Mutating an antibody Fv against a thioredoxin domain-containing protein from Cytophagales

Target sequence: MQNRVLYFTSPGCSVCKVLKPKVKSLVEARYPNLEWREINIAEEREIAAQYSVFTVPVLIIELEGKEYVRLIRAFSLDEVQEKTDRIYSLLFEN

Starting Fv: VH: QVQLVESGGGLVKPGGSLRLSCAASGFNFSKSNMTWIRQAPGQGLEWVSYITYNGNKKYYADSVKGRFTISRDNAKNSLFLQMNSLRVEDTAVYYCARVKYRGWLLVWGQGTTVTVSS VL: DIQMTQSPSSLSASVGDRVTITCRASQSIYKYLNWYQQKPGKAPKLLIYAASKLQSGVPSRFSGSGSGTDFTLTISSLQPEDFATYYCQQNDNPSQMTFGQGTRLEIK

The two are predicted to dock like this:
């Protein structure tokens, strides 16, 4: 079972390119128990289909193999932080 | 009762090696991030190294990077610090500590003393 | 790298005094700031977490305040057992945590 942040992107997504370094930096700095995985939906089509991801950017947070957060296209760093703080404390503070 | 017990400290010459151990009990070690903190004689607290609960991520202070290796054995509730190429400035009391997930250090061991001297 | 600067470095006070120790971060750390007490020959002990939350078993004369870059530890009425060294520690980046240099509180 893995605890991870899945970031779905594609080569033609300019929003993804701007957002990625900001979100990745936030996750790596404040949530060390979450593994970062970037998924290019043009290259990893089976994984994108498995998660039902058909547009980008998408950020998914899995804890112990279960999806808890799905943010699609228009999301902010504040929203990522707020949602991640909530679920992270549920699993790791007990 | 929650407890951390360090061992493996001692006197060693510069360039030598030591392996510190930290035995944990009374909490779920395999779900806890762990850290080593040191304190030189008469000085403040200095962070040394950090390891995630599953051992997948390891972090080091610049002063020890390349010389120290943190590891853990979750089956044995044990944390380790392998210290190579020791220097006089590594002389300190070494504490292991349980990191609560938001990063405060709730439980500390009593420390083990490392002295690096010729 | 987030640097933590404590003030003062040392402080003399009498039993019953109100004592204030400050900690400044080199960048905003929101409320990810913890305070520890250390007595000679002993491991540090957590007093305050998340800037202002009192750890279980810590006397209510201890309080913490602040957010962003400026933080304060206050002891409202100093007791004989409070003579110790106090450290702040940031956990905005928990895998690269840093401590202030410490504040030694001595009996006058």
């Amino acid at each position: 079972m893995q605890n991870r942040v899945l970031y779905f992107t594609s080569p033609g997504c300019s929003v993804c390119k701007v957002l990625k370094p900001k979100v990745k930096s936030l996750v790596e700095a404040r949530y060390p128990n979450l593994e970062w995985r970037e998924i290019n939906i043009a290259e990893e089509r089976e994984i994108a289909a498995q998660y039902s991801v058909f547009t980008v950017p998408v950020l998914i947070i899995e804890l112990e193999g279960k999806e808890y957060v799905r943010l699609i296209r228009a999301f902010s760093l504040d929203e990522v932080q707020e949602k991640t703080d909530r679920i992270y404390s549920l699993l790791f503070e007990n | 009762q929650v407890q951390l017990v360090e061992s493996g400290g001692g006197l060693v010459k510069p360039g030598g090696s030591l392996r510190l151990s930290c035995a944990a009990s009374g909490f779920n070690f395999s779900k806890s991030n762990m850290t080593w903190i040191r304190q030189a004689p008469g000085q403040g607290l200095e962070w040394v190294s950090y390891i995630t609960y599953n051992g997948n991520k390891k972090y080091y202070a610049d002063s020890v990077k390349g010389r120290f290796t943190i590891s853990r054995d979750n089956a044995k509730n044990s944390l380790f610090l392998q210290m190579n190429s020791l220097r006089v400035e590594d002389t300190a009391v070494y504490y292991c500590a349980r990191v609560k997930y938001r990063g405060w250090l709730l439980v500390w061991g009593q420390g083990t003393t490392v002295t690096v001297s010729s | 790298d987030i640097q933590m600067t404590q003030s003062p470095s040392s402080l003399s006070a009498s039993v019953g005094d109100r004592v204030t120790i400050t900690c400044r971060a080199s960048q905003s750390i929101y409320k990810y700031l913890n305070w520890y007490q250390q007595k000679p020959g002993k491991a540090p002990k957590l007093l305050i977490y998340a800037a202002s939350k009192l750890q279980s078993g810590v006397p209510s004369r201890f309080s913490g305040s602040g957010s962003g870059t400026d933080f304060t530890l206050t002891i409202s009425s100093l007791q004989p057992e409070d003579f110790a060294t106090y450290y702040c520690q940031q956990n905005d980046n928990p895998s690269q945590m840093t401590f202030g240099q410490g504040t030694r509180l001595e009996i006058k």

The site spans target helices bearing A29, R30, D85 and Y88, loops at P32–L34 and F92–E93, and strand residue N3. Antibody numbering is sequential along each chain. All structures and binding changes are computed predictions, not measurements. Each candidate is built from and compared with the incumbent, the best design so far.

The first candidate combines heavy-chain N33R, Y53M and Y101H. Heavy-chain N33 hydrogen-bonds to the target's own N33, Y53 hydrogen-bonds to target N3 and rests against target N33 and F92, and Y101 lies on target Y88, F92 and E93. In this model, the mutations appear to leave the binder worse at binding. No reliable pose emerges, perhaps because so much aromatic surface is lost.

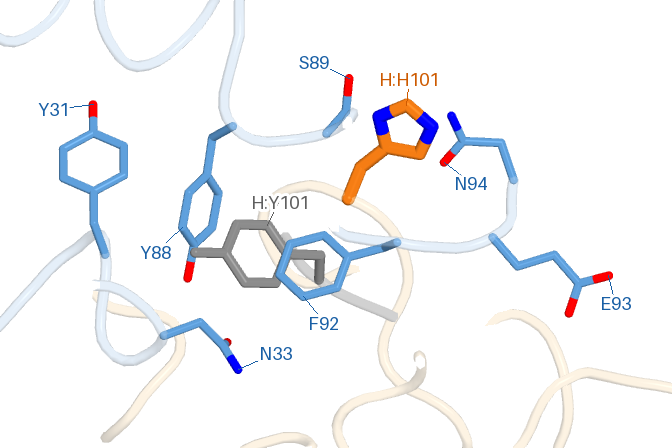
Heavy-chain Y101H near target Y88, F92 and E93, with the old side chain gray, the new one orange and target residues blue. Each close-up shows one of several predicted models, with close polar atoms joined by dashes; some don't hold up in repeat predictions, and the text doesn't count them.

Heavy-chain N33R and Y101E come next, with light-chain Y32L, which replaces a hydrogen-bond partner of target D85. The modelled variant is seemingly a weaker binder. Its placement is uncertain, and a glutamate beside target E93 may invite repulsion.

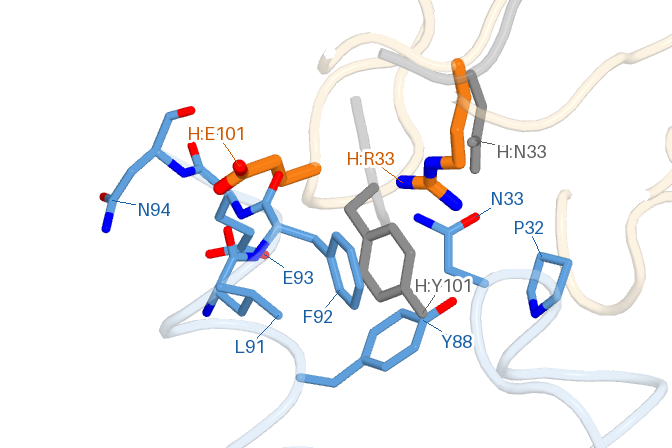
Heavy-chain Y101E and N33R, laid onto the incumbent's pose, with target N33, Y88 and E93.

Heavy-chain N33K and Y101T alter the same two heavy-chain contacts, while light-chain D92W removes a salt bridge to target R30. With these in the binder, predicted affinity falls. Again the pose is unresolved. All the candidates so far change both heavy-chain N33 and Y101, so neither can be blamed separately.

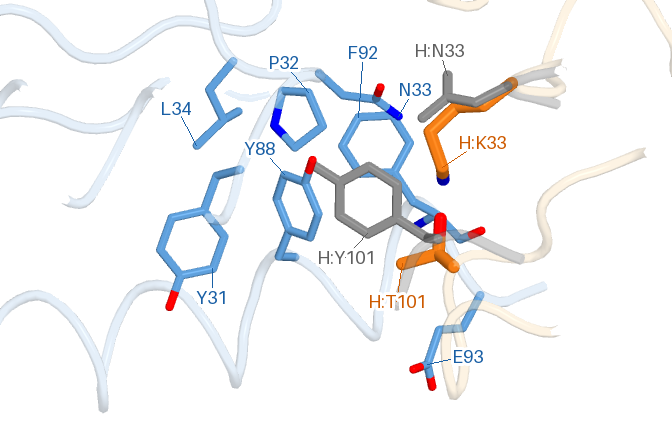
Heavy-chain Y101T and N33K, laid onto the incumbent's pose, with target N33, Y88 and F92.

Light-chain D92W is then tried alone, giving up that CDR-L3 salt bridge. In this model, it appears to make the binder far better at binding, and it becomes the incumbent. The tryptophan lies against target R30, and both it and light-chain N91 make backbone hydrogen bonds to that arginine. A broad ring may suit arginine's flat, charged end and aliphatic stem better than an exposed ion pair does. Contacts shift elsewhere: light-chain Y32 leaves target D85 for R30 and Q81, heavy-chain Y50 leaves target P32, and light-chain P94 loosens from target R30.

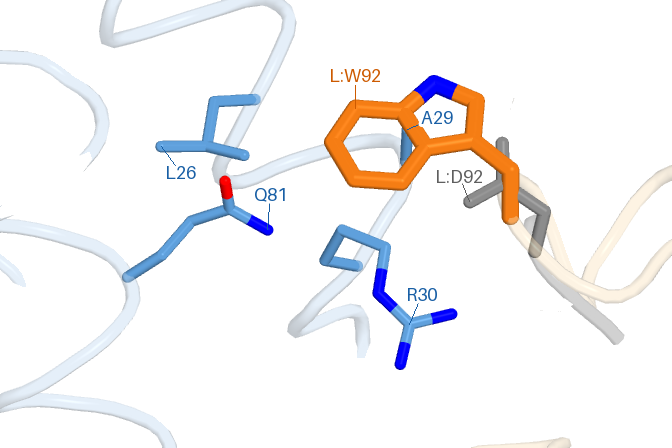
Light-chain D92W with target L26, A29, R30 and Q81.

Heavy-chain F27D, K57R and Y101F follow. F27 has no steady target contact, K57 hydrogen-bonds to the backbone of target P32 and L34, and Y101 now rests on target E93. The modelled variant is seemingly a much weaker binder. Heavy-chain F101 spreads onto target Y31, D85, Y88 and N94, and target E93 gains partners, but heavy-chain R57 only grazes its loop. Heavy-chain K31 loses a salt bridge to target E64, and T52 leaves target P32. These losses may outweigh the gains.

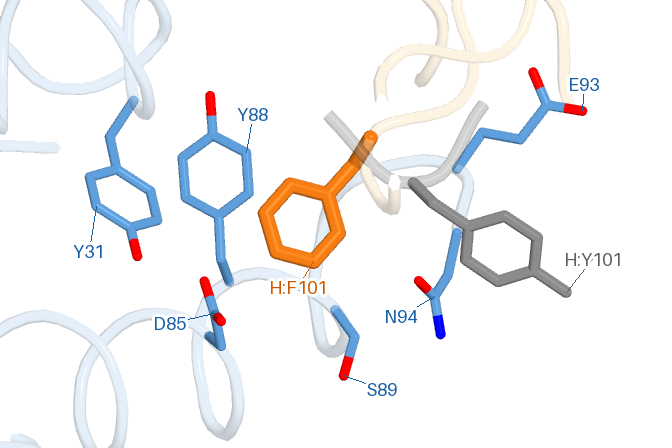
Heavy-chain Y101F with target Y31, D85, Y88, E93 and N94.

Heavy-chain W104P changes a CDR-H3 residue with no lasting target contact. With it in the binder, predicted affinity drops. The proline makes no such contact either, so contacts do not explain the result.

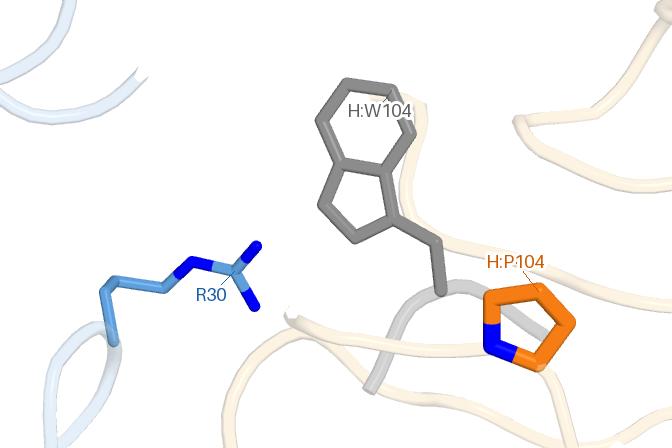
Heavy-chain W104P with target R30.

Heavy-chain K31F, K57Q and Y101H replace the residues that meet target E64, the P32–L34 backbone and E93, respectively. In this model, they appear to leave binding far worse. No dependable pose is found, plausibly because two anchoring lysines go at once.

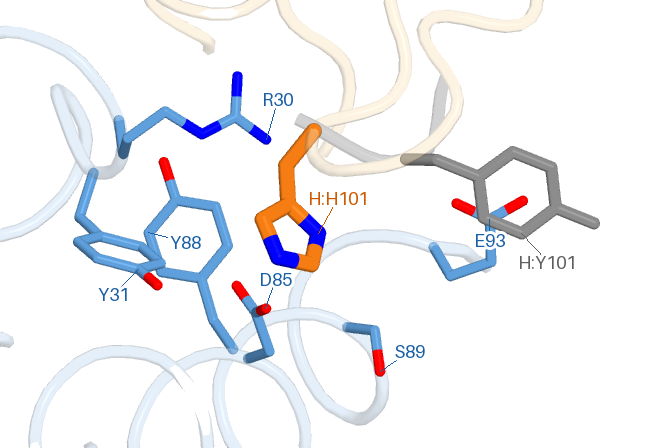
Heavy-chain Y101H, laid onto the incumbent's pose, with target D85, Y88 and E93.

Heavy-chain R102H joins light-chain N93I and S95D. The old residues only brush the target: R102 at R30 and D85, N93 at A29 and R30, and S95 at E28. The modelled variant is seemingly a far weaker binder. Its pose is uncertain, though acidic target E28 and D85 may disfavor the shift toward negative charge.

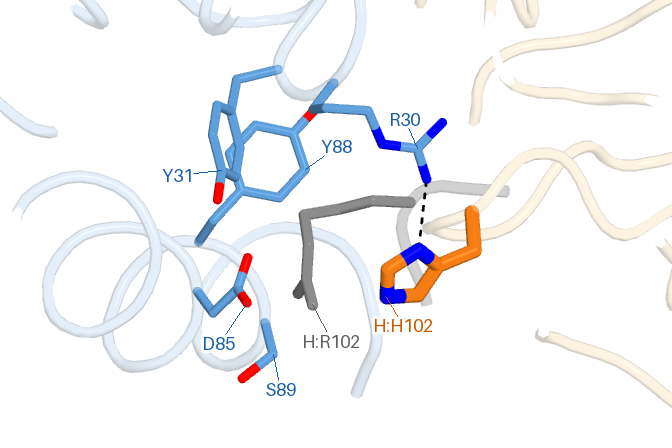
Heavy-chain R102H with target R30, Y31, D85 and Y88.

Heavy-chain Y59V, Y101F and R102Y change a residue without steady contact, the ring on target E93, and the arginine near target R30 and D85. With these in place, predicted affinity falls sharply. The complex has no trustworthy arrangement, leaving the cause open.

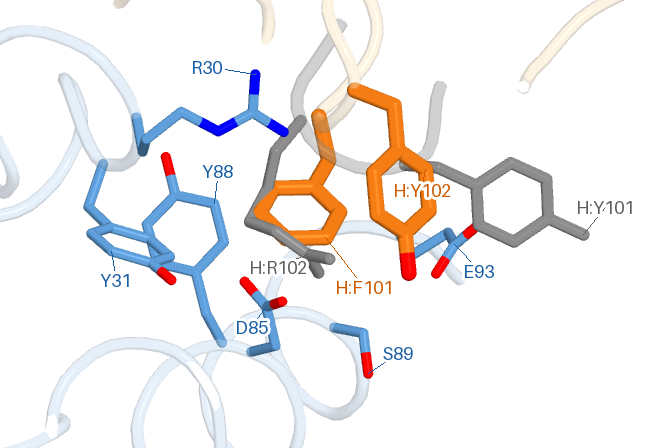
Heavy-chain Y101F and R102Y with target R30, D85, Y88 and E93.

Heavy-chain Y53E and Y59R accompany light-chain W92Y. Y53 meets target N3, N33 and F92, Y59 has no regular partner, and W92 covers target R30. In this model, the set appears to leave the binder much worse at binding. The pose is unresolved, possibly because aromatic contacts on both chains are disturbed.

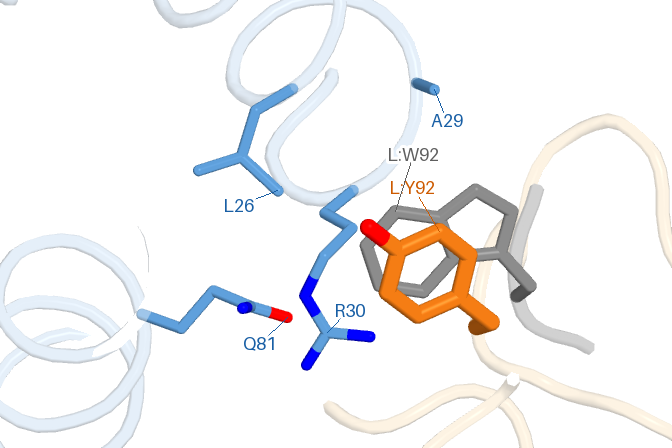
Light-chain W92Y with target L26, A29, R30 and Q81.

Heavy-chain K31A and K57E and light-chain Y32D replace the partners of target E64, the P32–L34 backbone, and R30 and Q81, respectively. The modelled variant is seemingly a much weaker binder. It cannot be placed reliably. Glutamate cannot donate hydrogen bonds to backbone carbonyls as lysine can, which may contribute.

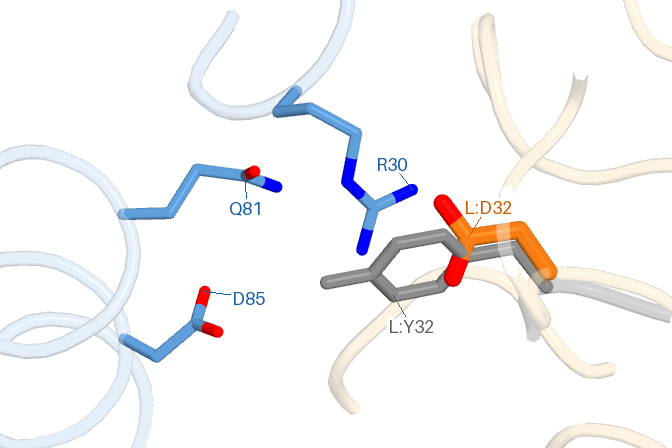
Light-chain Y32D, laid onto the incumbent's pose, with target R30, Q81 and D85.

Heavy-chain R102F alone replaces the arginine that skims target R30 and D85. With this mutation, predicted affinity declines. Yet the ring settles against target R30, Y31, D85 and Y88, and heavy-chain Y50 regains target P32. Added contact does not account for the outcome. Positive charge near target D85 may matter, which also fits the histidine and tyrosine candidates.

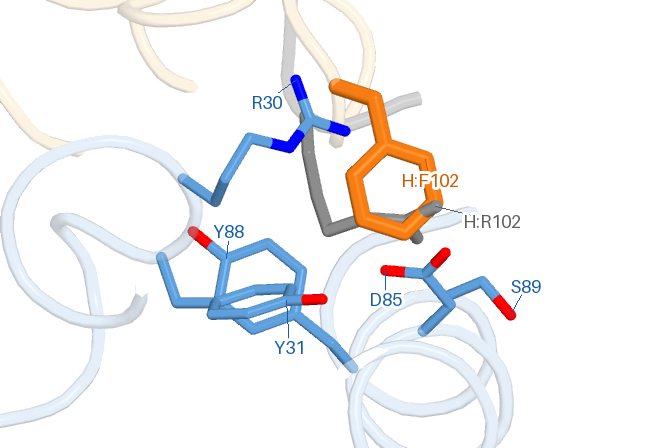
Heavy-chain R102F with target R30, Y31, D85 and Y88.

Heavy-chain K100G and W104P are combined with light-chain P94V. K100 forms a salt bridge with target E93, W104 has no steady contact, and P94 grazes target A29 and R30. In this model, the combination appears to improve binding greatly, and all three mutations enter the incumbent.

Light-chain V94 nestles against target R30 and P32 and makes a backbone-to-backbone hydrogen bond with target A29, plausibly through the amide hydrogen that proline lacks. Heavy-chain G100 hardly reaches the target and P104 stays clear, but heavy-chain Y101 gains target F92 and light-chain W92 gains target A29. Credit cannot be divided, although W104P's earlier loss suggests it is either offset here or dependent on its neighbors.

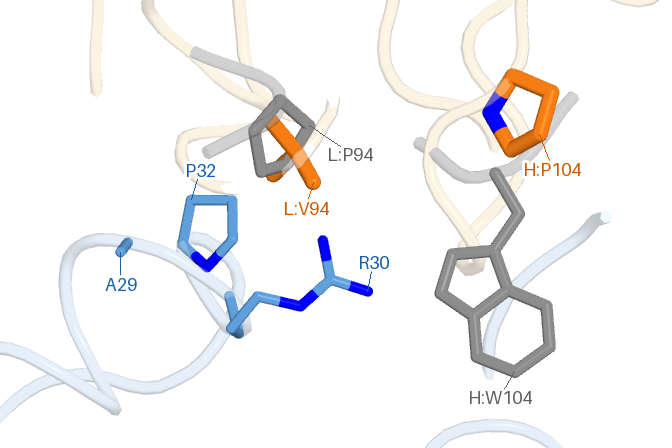
Light-chain P94V and heavy-chain W104P with target A29, R30 and P32.

Heavy-chain N33Q and L106A come with light-chain N93I. Heavy-chain N33 hydrogen-bonds to target N33, L106 has no steady contact, and light-chain N93 brushes target A29. The modelled variant is seemingly a far weaker binder. The glutamine keeps the hydrogen bond and, like heavy-chain T52, now presses against target N33, while the alanine and isoleucine change no contacts. The interface offers no clear explanation.

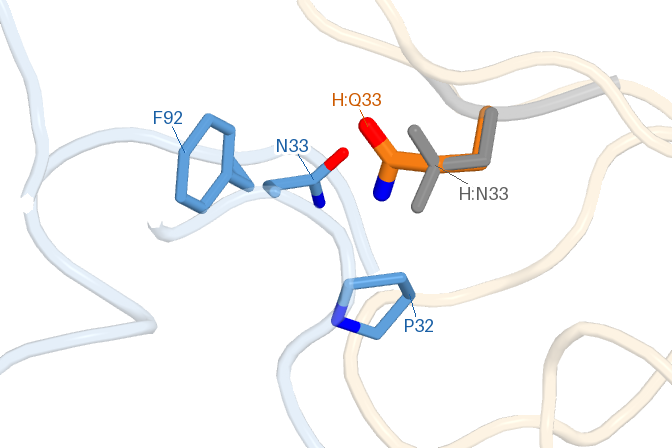
Heavy-chain N33Q with target P32, N33 and F92.

Heavy-chain Y50T, Y59W and Y101W are tried together. Y50 rests on target P32 and Y59 grazes it, while Y101 covers target Y88, S89 and F92–N94, with backbone hydrogen bonds to E93 and N94. With these mutations, predicted affinity rises, and the candidate becomes the incumbent. Heavy-chain T50 withdraws and W59 takes over target P32. W101 loses the hydrogen bonds but spans target D85, Y88, S89, F92 and E93. Larger rings may cover both patches better, though no mutation is isolated.

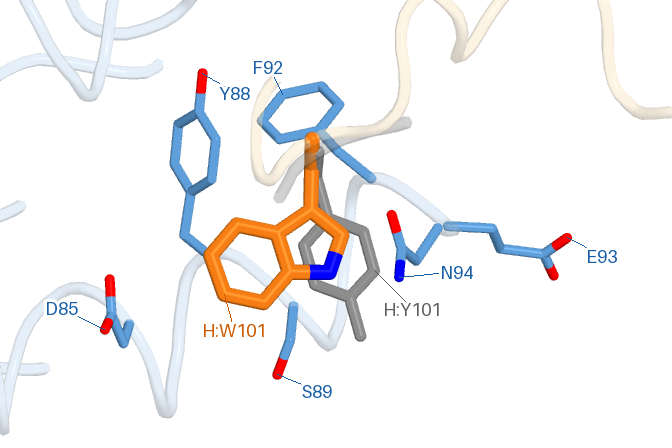
Heavy-chain Y101W with target D85, Y88, S89, F92 and E93.

This is the best design overall, with a confidently modelled interface and far better predicted binding than the start. It carries heavy-chain Y50T, Y59W, K100G, Y101W and W104P, and light-chain D92W and P94V.

Final Fv: VH: QVQLVESGGGLVKPGGSLRLSCAASGFNFSKSNMTWIRQAPGQGLEWVSTITYNGNKKWYADSVKGRFTISRDNAKNSLFLQMNSLRVEDTAVYYCARVGWRGPLLVWGQGTTVTVSS VL: DIQMTQSPSSLSASVGDRVTITCRASQSIYKYLNWYQQKPGKAPKLLIYAASKLQSGVPSRFSGSGSGTDFTLTISSLQPEDFATYYCQQNWNVSQMTFGQGTRLEIK

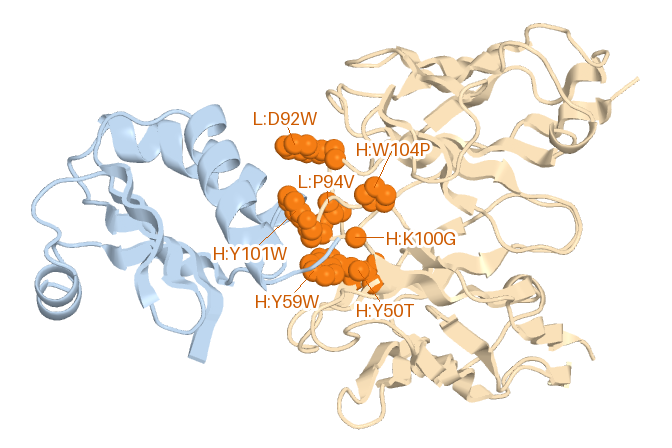
The whole final complex, with the target pale blue, the binder pale orange and side chains that differ from the start as orange spheres.

The predictions favor enclosing target R30 with aromatic and nonpolar side chains: light-chain Y32, V94 and especially W92, the only gain traced to a single mutation. Backbone hydrogen bonds from light-chain N91, W92 and V94 secure target A29 and R30. On the heavy chain, they favor a large aromatic at 101 over target Y88 and F92, W59 beside T52 on target P32, and Y53 against target N3, N33 and F92.

They also favor keeping heavy-chain K31 for target E64, K57 for the P32–L34 backbone, the short amide N33 for target N33, and R102, though only R102 is tested alone. Changes to avoid, on these predictions, are replacing those residues, putting small or acidic side chains at heavy-chain 101, and introducing heavy-chain W104P by itself. Neither a salt bridge nor a wider contact patch guarantees better predicted binding.